# Editing a minibinder against a bacterial cation-binding protein

The target is a cation-binding protein from Alphaproteobacteria, possibly a single domain of it. Its site is a helical surface of methionines and aromatic side chains mixed with charged ones.

Target sequence: MLIYLQLRNCPITKIEWWLLMQSTEANRFSLNYRNGLPQDLLQLCAKYPRETWDKHPNLGERVQFWLSRHDMFREMIVMLEDCCQKLSNNLIDAEEFSQWFIPRLSFLLNHLDLHHKVEELHLFPIFAAAETKLIDGFSILETDHQSIHLFADNLKTELQALFELKNKPRDEVKRAGENSTMKFATLSKGLVSHLNDEEDLIVPIVLYHSEESLGLI

Starting binder, 65 residues: MSSLESYEKELKWMYNFMAKYMPPDLRKELRKIYEEAIRLLREHAKSDEDFEKIYNKYMPAFIAL

Predicted complex (target, then binder):
Amino acid sequence: MLIYLQLRNCPITKIEWWLLMQSTEANRFSLNYRNGLPQDLLQLCAKYPRETWDKHPNLGERVQFWLSRHDMFREMIVMLEDCCQKLSNNLIDAEEFSQWFIPRLSFLLNHLDLHHKVEELHLFPIFAAAETKLIDGFSILETDHQSIHLFADNLKTELQALFELKNKPRDEVKRAGENSTMKFATLSKGLVSHLNDEEDLIVPIVLYHSEESLGLI
Amino acid sequence: MSSLESYEKELKWMYNFMAKYMPPDLRKELRKIYEEAIRLLREHAKSDEDFEKIYNKYMPAFIAL
Repeated sequence: MLIYLQLRNCPITKIEWWLLMQSTEANRFSLNYRNGLPQDLLQLCAKYPRETWDKHPNLGERVQFWLSRHDMFREMIVMLEDCCQKLSNNLIDAEEFSQWFIPRLSFLLNHLDLHHKVEELHLFPIFAAAETKLIDGFSILETDHQSIHLFADNLKTELQALFELKNKPRDEVKRAGENSTMKFATLSKGLVSHLNDEEDLIVPIVLYHSEESLGLI
Repeated sequence: MSSLESYEKELKWMYNFMAKYMPPDLRKELRKIYEEAIRLLREHAKSDEDFEKIYNKYMPAFIAL
């Protein structure tokens, strides 16, 4: 986050504001601290409870594909969490863990990067223009993308260290594995929360306006 | 397990996994990408560097669907 602020038209005062915004007042928007979107952003969601989505005539093929991509991410998260549990319970060793986990984590994170780019460049502008009262929600979601990217890069660094633990002491390998599984648990919790909030913001917009009215078909 | 077998196993896993989440027309495109990657691995890869080059060429295509 700070590197991007420094590189993107950020005077020194903007960096100082970012550090100050990590205060408790900003916490209601932060992925690691919020419990759902702020209530003022959920009024349209309240008209379209999740259990009614499947039956709504405006749930078109584009939003159904977008939702299925989120379900793919959720399944990947569960499989990666199960692998972390096996390592923590000594059912697999660090080499087995690394050989299975790293390629699948890389697949998830690379797919998320593209998914987030498509959302920010092509989808969020459409939805924000259609419902300008909800524009702060899309700012929250874009901030989430940045937080997820930074945390994922840190996790990749930790996993490279674990993968390179050839001939290291067993206690060092165990601590590195435990650190990686704890970091993934934090990432997975944030990802699931983010996906839920995206859906709560976006799906009601599509149901209210239709895909054709939004220009998605 | 040989390097070829390892890369084929990972590509097959990714193909089968993604296919569950694809409508029929995208599933057809996914299969084309998978089959081409497997063909190139089997016919042209002679080293771990070749395997990795082919794998890295086709992984973005899987992700872009």

All structures and binding effects here are computed from modelled interfaces, and none is measured. Each mutant edits the best design so far and is compared with it. F65 and all higher-numbered residues belong to the target; L65 and all lower-numbered ones belong to the binder.

## M to A at position 22

This edit is predicted to yield a much looser binder. M22, in the loop after helix 1, rests against target F65, and with alanine no reliable pose emerges. A methyl group is probably too short to cover that ring.

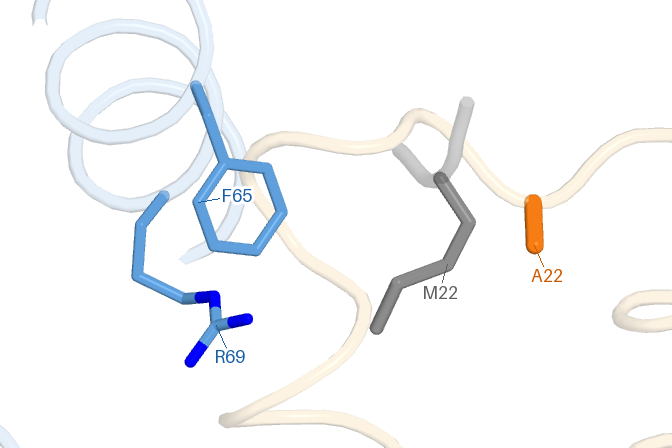
M to A at position 22, overlaid on the earlier pose, with the old side chain gray, the new one orange and target F65 and R69 blue. Dashes in these pictures mark polar contacts in a single prediction; the description keeps to bonds found in a majority of the models.

## Y to F at position 21

Predicted binding is preserved, and tyrosine stays. Phenylalanine keeps this helix 1 position against target D71, M72 and E75 but loses the hydrogen bond to E75, suggesting that the hydroxyl is dispensable.

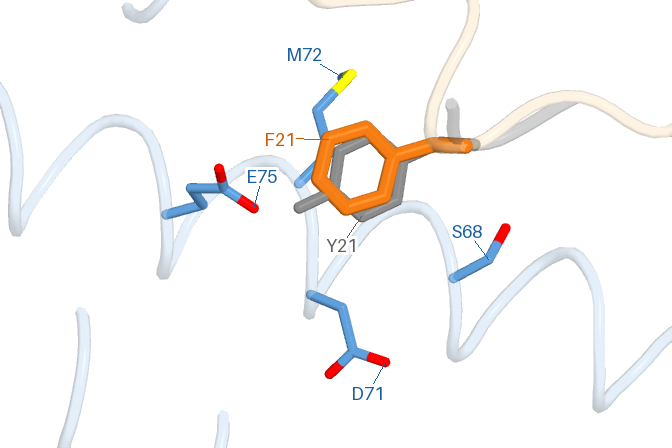
Y to F at position 21, with target S68, D71, M72 and E75.

## F to H at position 17

The variant is predicted to bind far worse. F17, on helix 1, lies against target M72, E75, M76, M79 and F107. Histidine leaves the pose uncertain, plausibly because a polar ring suits this greasy patch poorly.

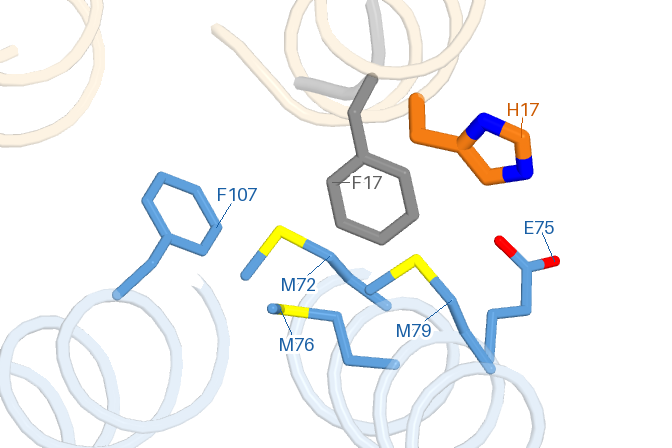
F to H at position 17, with target M72, E75, M76, M79 and F107.

## F to K at position 17

With lysine here, the binder is expected to fall far behind. K17 still touches the methionines and forms a salt bridge with target E75, but loses F107. Binder M18 gains contact with M72 and H111. These gains apparently cannot pay for placing a charge among nonpolar residues.

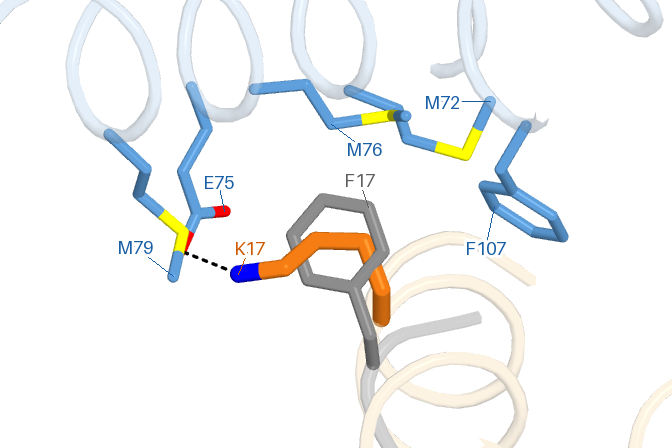
F to K at position 17, with target M72, E75, M76, M79 and F107.

## E to P at position 10

The modelled complex is likely looser. E10 forms a salt bridge with target R104, which proline only grazes. Proline may also strain helix 1.

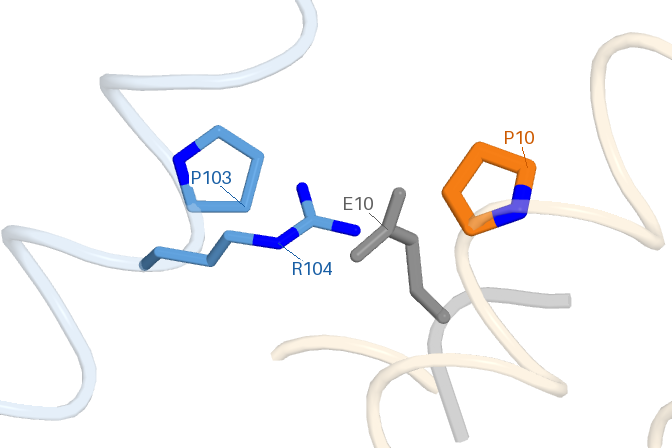
E to P at position 10, with target P103 and R104.

## M to E at position 59

This edit yields a predicted tighter binder and is carried forward. Like methionine, glutamate leans from helix 3 onto target F107, while binder W13 loses contact with M76. These contacts do not explain the gain.

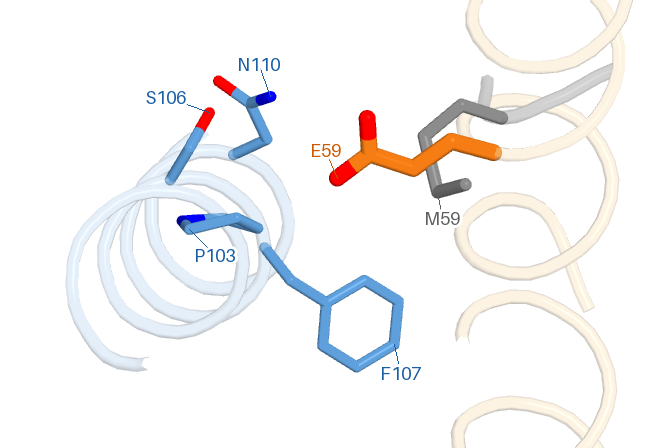
M to E at position 59, with target P103, S106, F107 and N110.

## K to T at position 20

Predicted binding is sharply diminished. K20, on helix 1, pairs with target E75, and the threonine mutant has no dependable pose. Short and uncharged, threonine cannot replace that salt bridge, and it is less suited to a helix.

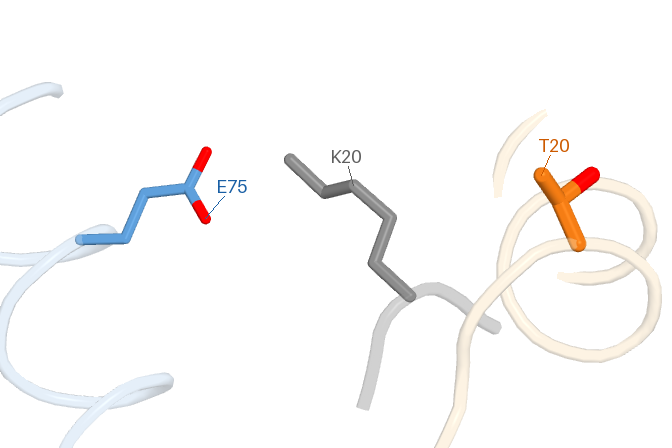
K to T at position 20, overlaid on the earlier pose, with target E75.

## Y to N at position 21

The variant binds far worse in the prediction, and its placement is uncertain. Asparagine removes the ring that lies over target D71, M72 and E75. Since phenylalanine is tolerated, that broad surface seems to be what counts.

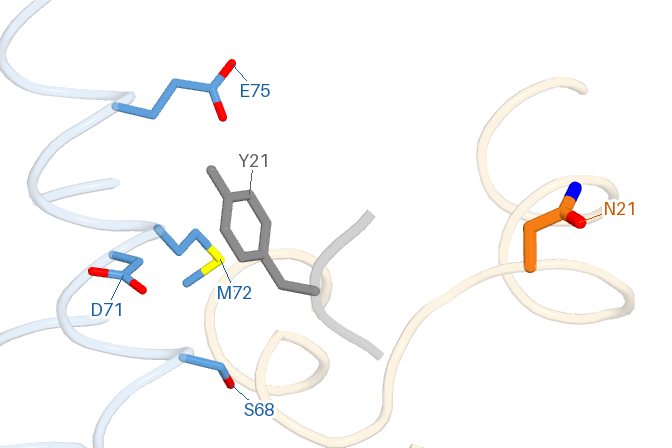
Y to N at position 21, overlaid on the earlier pose, with target S68, D71, M72 and E75.

## W to E at position 13

With this edit, the binder is expected to underperform. W13, on helix 1, covers target M79 and R104. Glutamate makes a salt bridge with R104 but gives up the packing, which appears to be worth more.

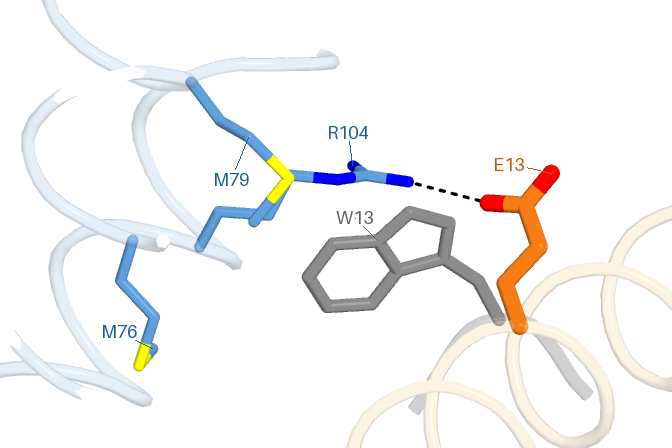
W to E at position 13, with target M76, M79 and R104.

## E to L at position 10

The modelled complex is likely tighter, and L10 is carried forward with E59. Leucine trades the R104 salt bridge for packing against target P103 and R104, and binder E59 gains a hydrogen bond to N110. Proline's ring and arginine's stem offer nonpolar surface, which leucine probably exploits while keeping the helix regular.

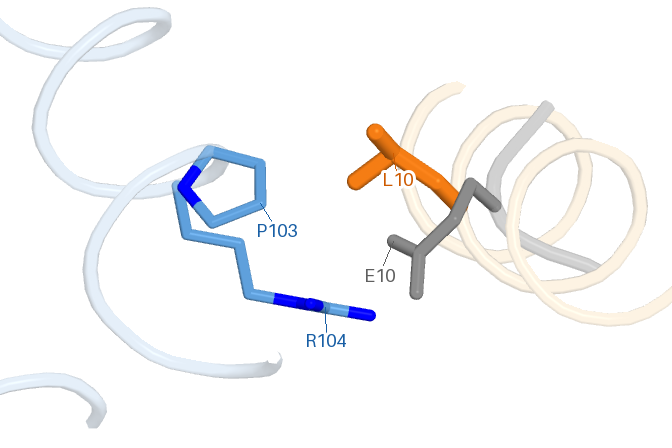
E to L at position 10, with target P103 and R104.

## M to Y at position 18

This edit yields a predicted looser binder. M18, on helix 1, touches target F107 and H111. Tyrosine swaps F107 for M72 and hydrogen-bonds to H111, while Y21 gains a backbone hydrogen bond to R69. However, L10 loses R104, W13 loses F107 and L65 loses its backbone hydrogen bond to R69. The bulky ring may unsettle the wider fit.

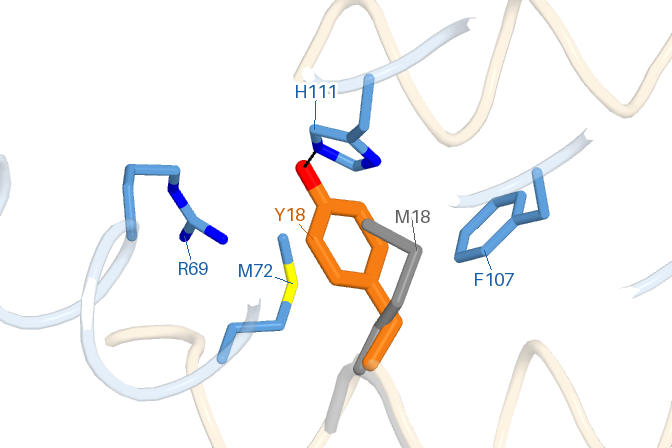
M to Y at position 18, with target R69, M72, F107 and H111.

## F to R at position 62

Predicted binding drops steeply, and the binder adopts a different pose. Neither side chain makes a consistent target contact here, so direct contacts offer no explanation. F62 may help hold helix 3 against the binder's core.

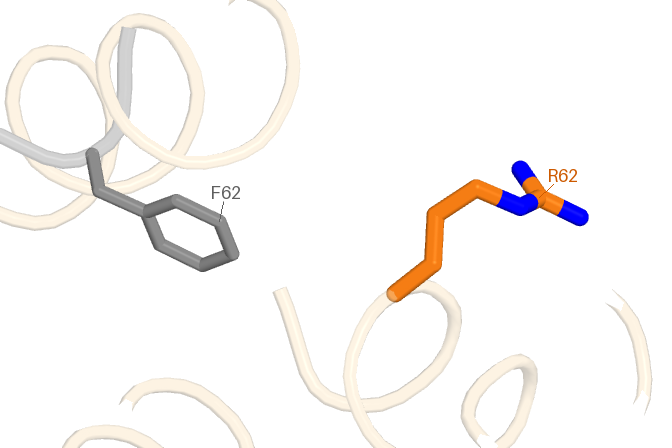
F to R at position 62, with the old binder overlaid on the new pose and no target residue near enough to draw.

## I to T at position 63

The variant is predicted to bind worse. I63, on helix 3, nestles against target F107, N110, H111 and L114. Smaller, more polar threonine loses F107 and L114, which probably outweighs the new contacts of M18 with M72 and F62 with F107.

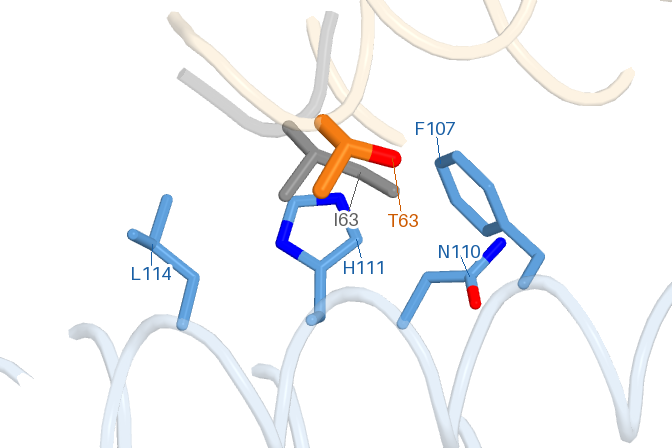
I to T at position 63, with target F107, N110, H111 and L114.

## E to P at position 59

With proline here, the binder is expected to trail badly. The F107 contact and N110 hydrogen bond vanish, and the pose shifts. W13 moves from F107 to M76 and F17 gains F107, but I63 loses L114 and L65 loses R69. Distortion of helix 3 may compound the loss of the side chain's contacts.

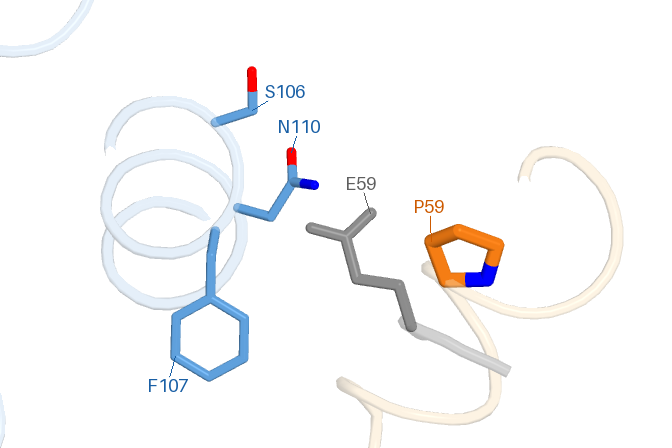
E to P at position 59, with target S106, F107 and N110.

## E to D at position 59

The modelled complex is likely much looser. Aspartate keeps the charge but scarcely reaches target F107 or N110. F17 gains F107, while L10 loses R104, I63 loses F107 and L65 loses R69. Methionine and glutamate both do better than aspartate or proline, suggesting a need for length and helix compatibility.

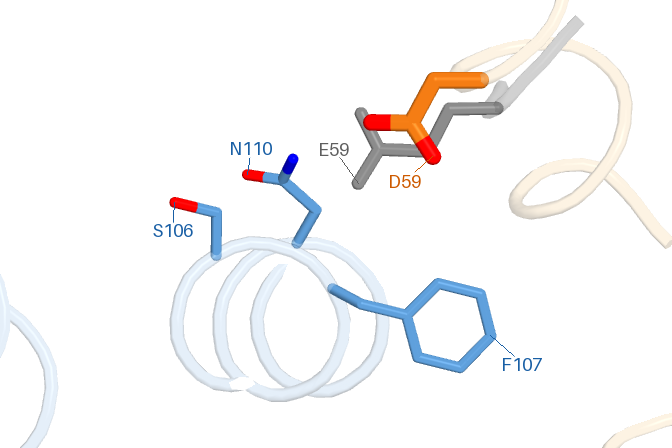
E to D at position 59, with target S106, F107 and N110.

## F to V at position 17

This edit yields a predicted tighter binder and is carried forward. Valine keeps target E75, M76 and M79 but releases M72. Meanwhile M18 picks up M72, W13 regains M76 and K20 adds packing against E75. Unlike histidine and lysine, valine is nonpolar, and its small size may let its neighbours settle closer.

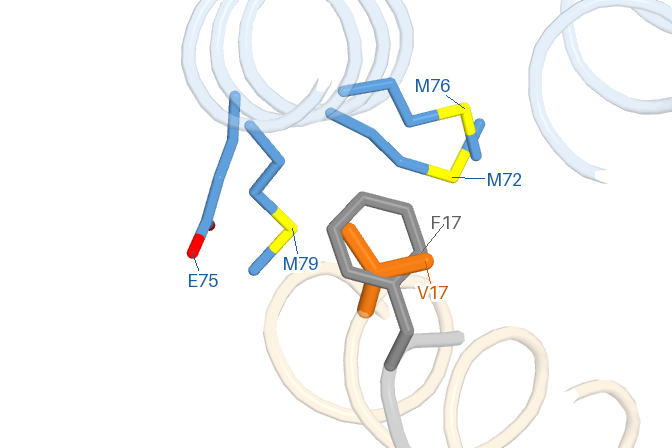
F to V at position 17, with target M72, E75, M76 and M79.

## S to E at position 6

Predicted binding is essentially unchanged, and serine stays. S6, early in helix 1, has no lasting target contact, and glutamate merely brushes target Q99. The position seems peripheral.

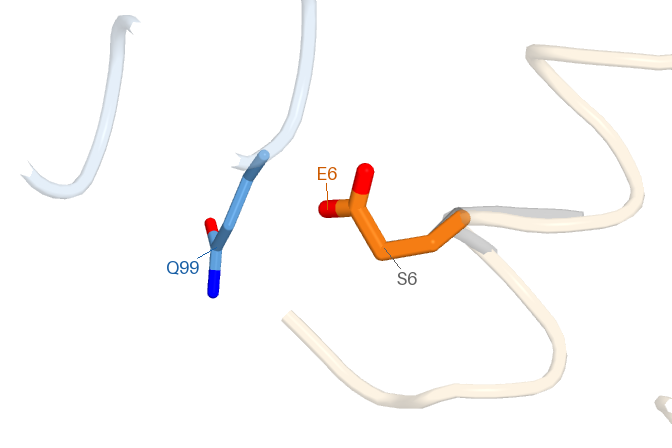
S to E at position 6, with target Q99.

## Y to R at position 21

The variant is predicted to bind far worse, with no trustworthy pose. Y21 now lies against target S68, D71, M72 and E75, with hydrogen bonds to S68 through the backbone and to E75. Despite the nearby acids, arginine apparently cannot substitute for an aromatic ring.

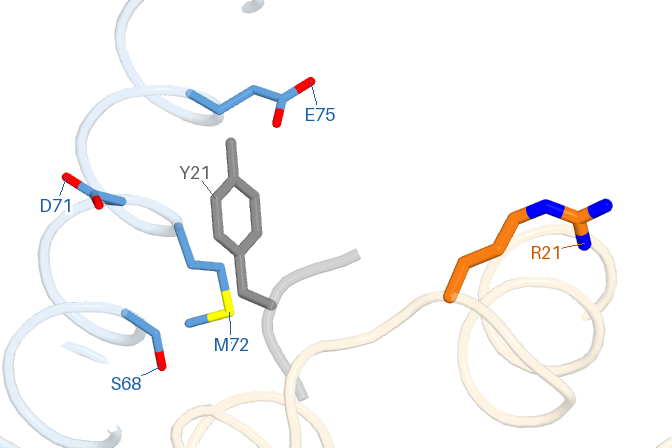
Y to R at position 21, overlaid on the earlier pose, with target S68, D71, M72 and E75.

## The final design

The best design overall carries E to L at position 10, F to V at position 17 and M to E at position 59. It is predicted to bind far better than the start, with a confidently modelled interface.

Final sequence: MSSLESYEKLLKWMYNVMAKYMPPDLRKELRKIYEEAIRLLREHAKSDEDFEKIYNKYEPAFIAL

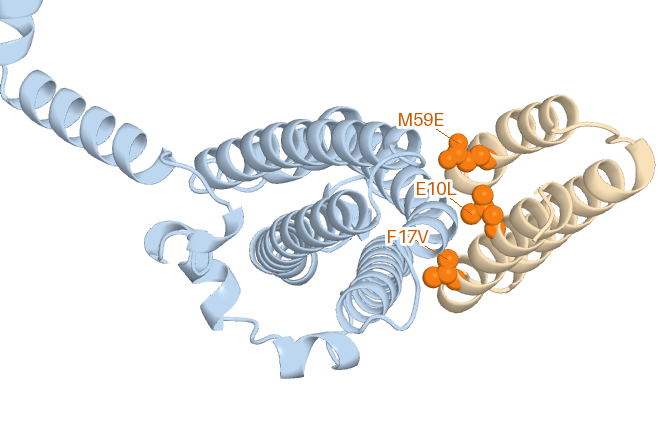
The final complex, with the target pale blue, the binder pale orange and the side chains changed from the start as orange spheres.

## What this target wants

On helix 1, the predictions favor leucine at position 10 against target P103 and R104, tryptophan at 13 over M76, M79, R104 and F107, and a compact nonpolar residue at 17 beside M76 and M79. They prefer methionine to tyrosine at 18, lysine at 20 facing E75, and an aromatic ring at 21 over M72.

In the loop, methionine beats alanine at 22, though it is P23 and L26 that cover target F65 in the final model. On helix 3, the predictions favor glutamate at 59 reaching F107 and N110, phenylalanine at 62, which ends up against F107, and isoleucine at 63 reaching F107 and L114.

They disfavor proline at helical positions 10 and 59, shorter side chains at 20, 22, 59 and 63, and polar or charged replacements at 13, 17, 21 and 62, even where a new salt bridge forms.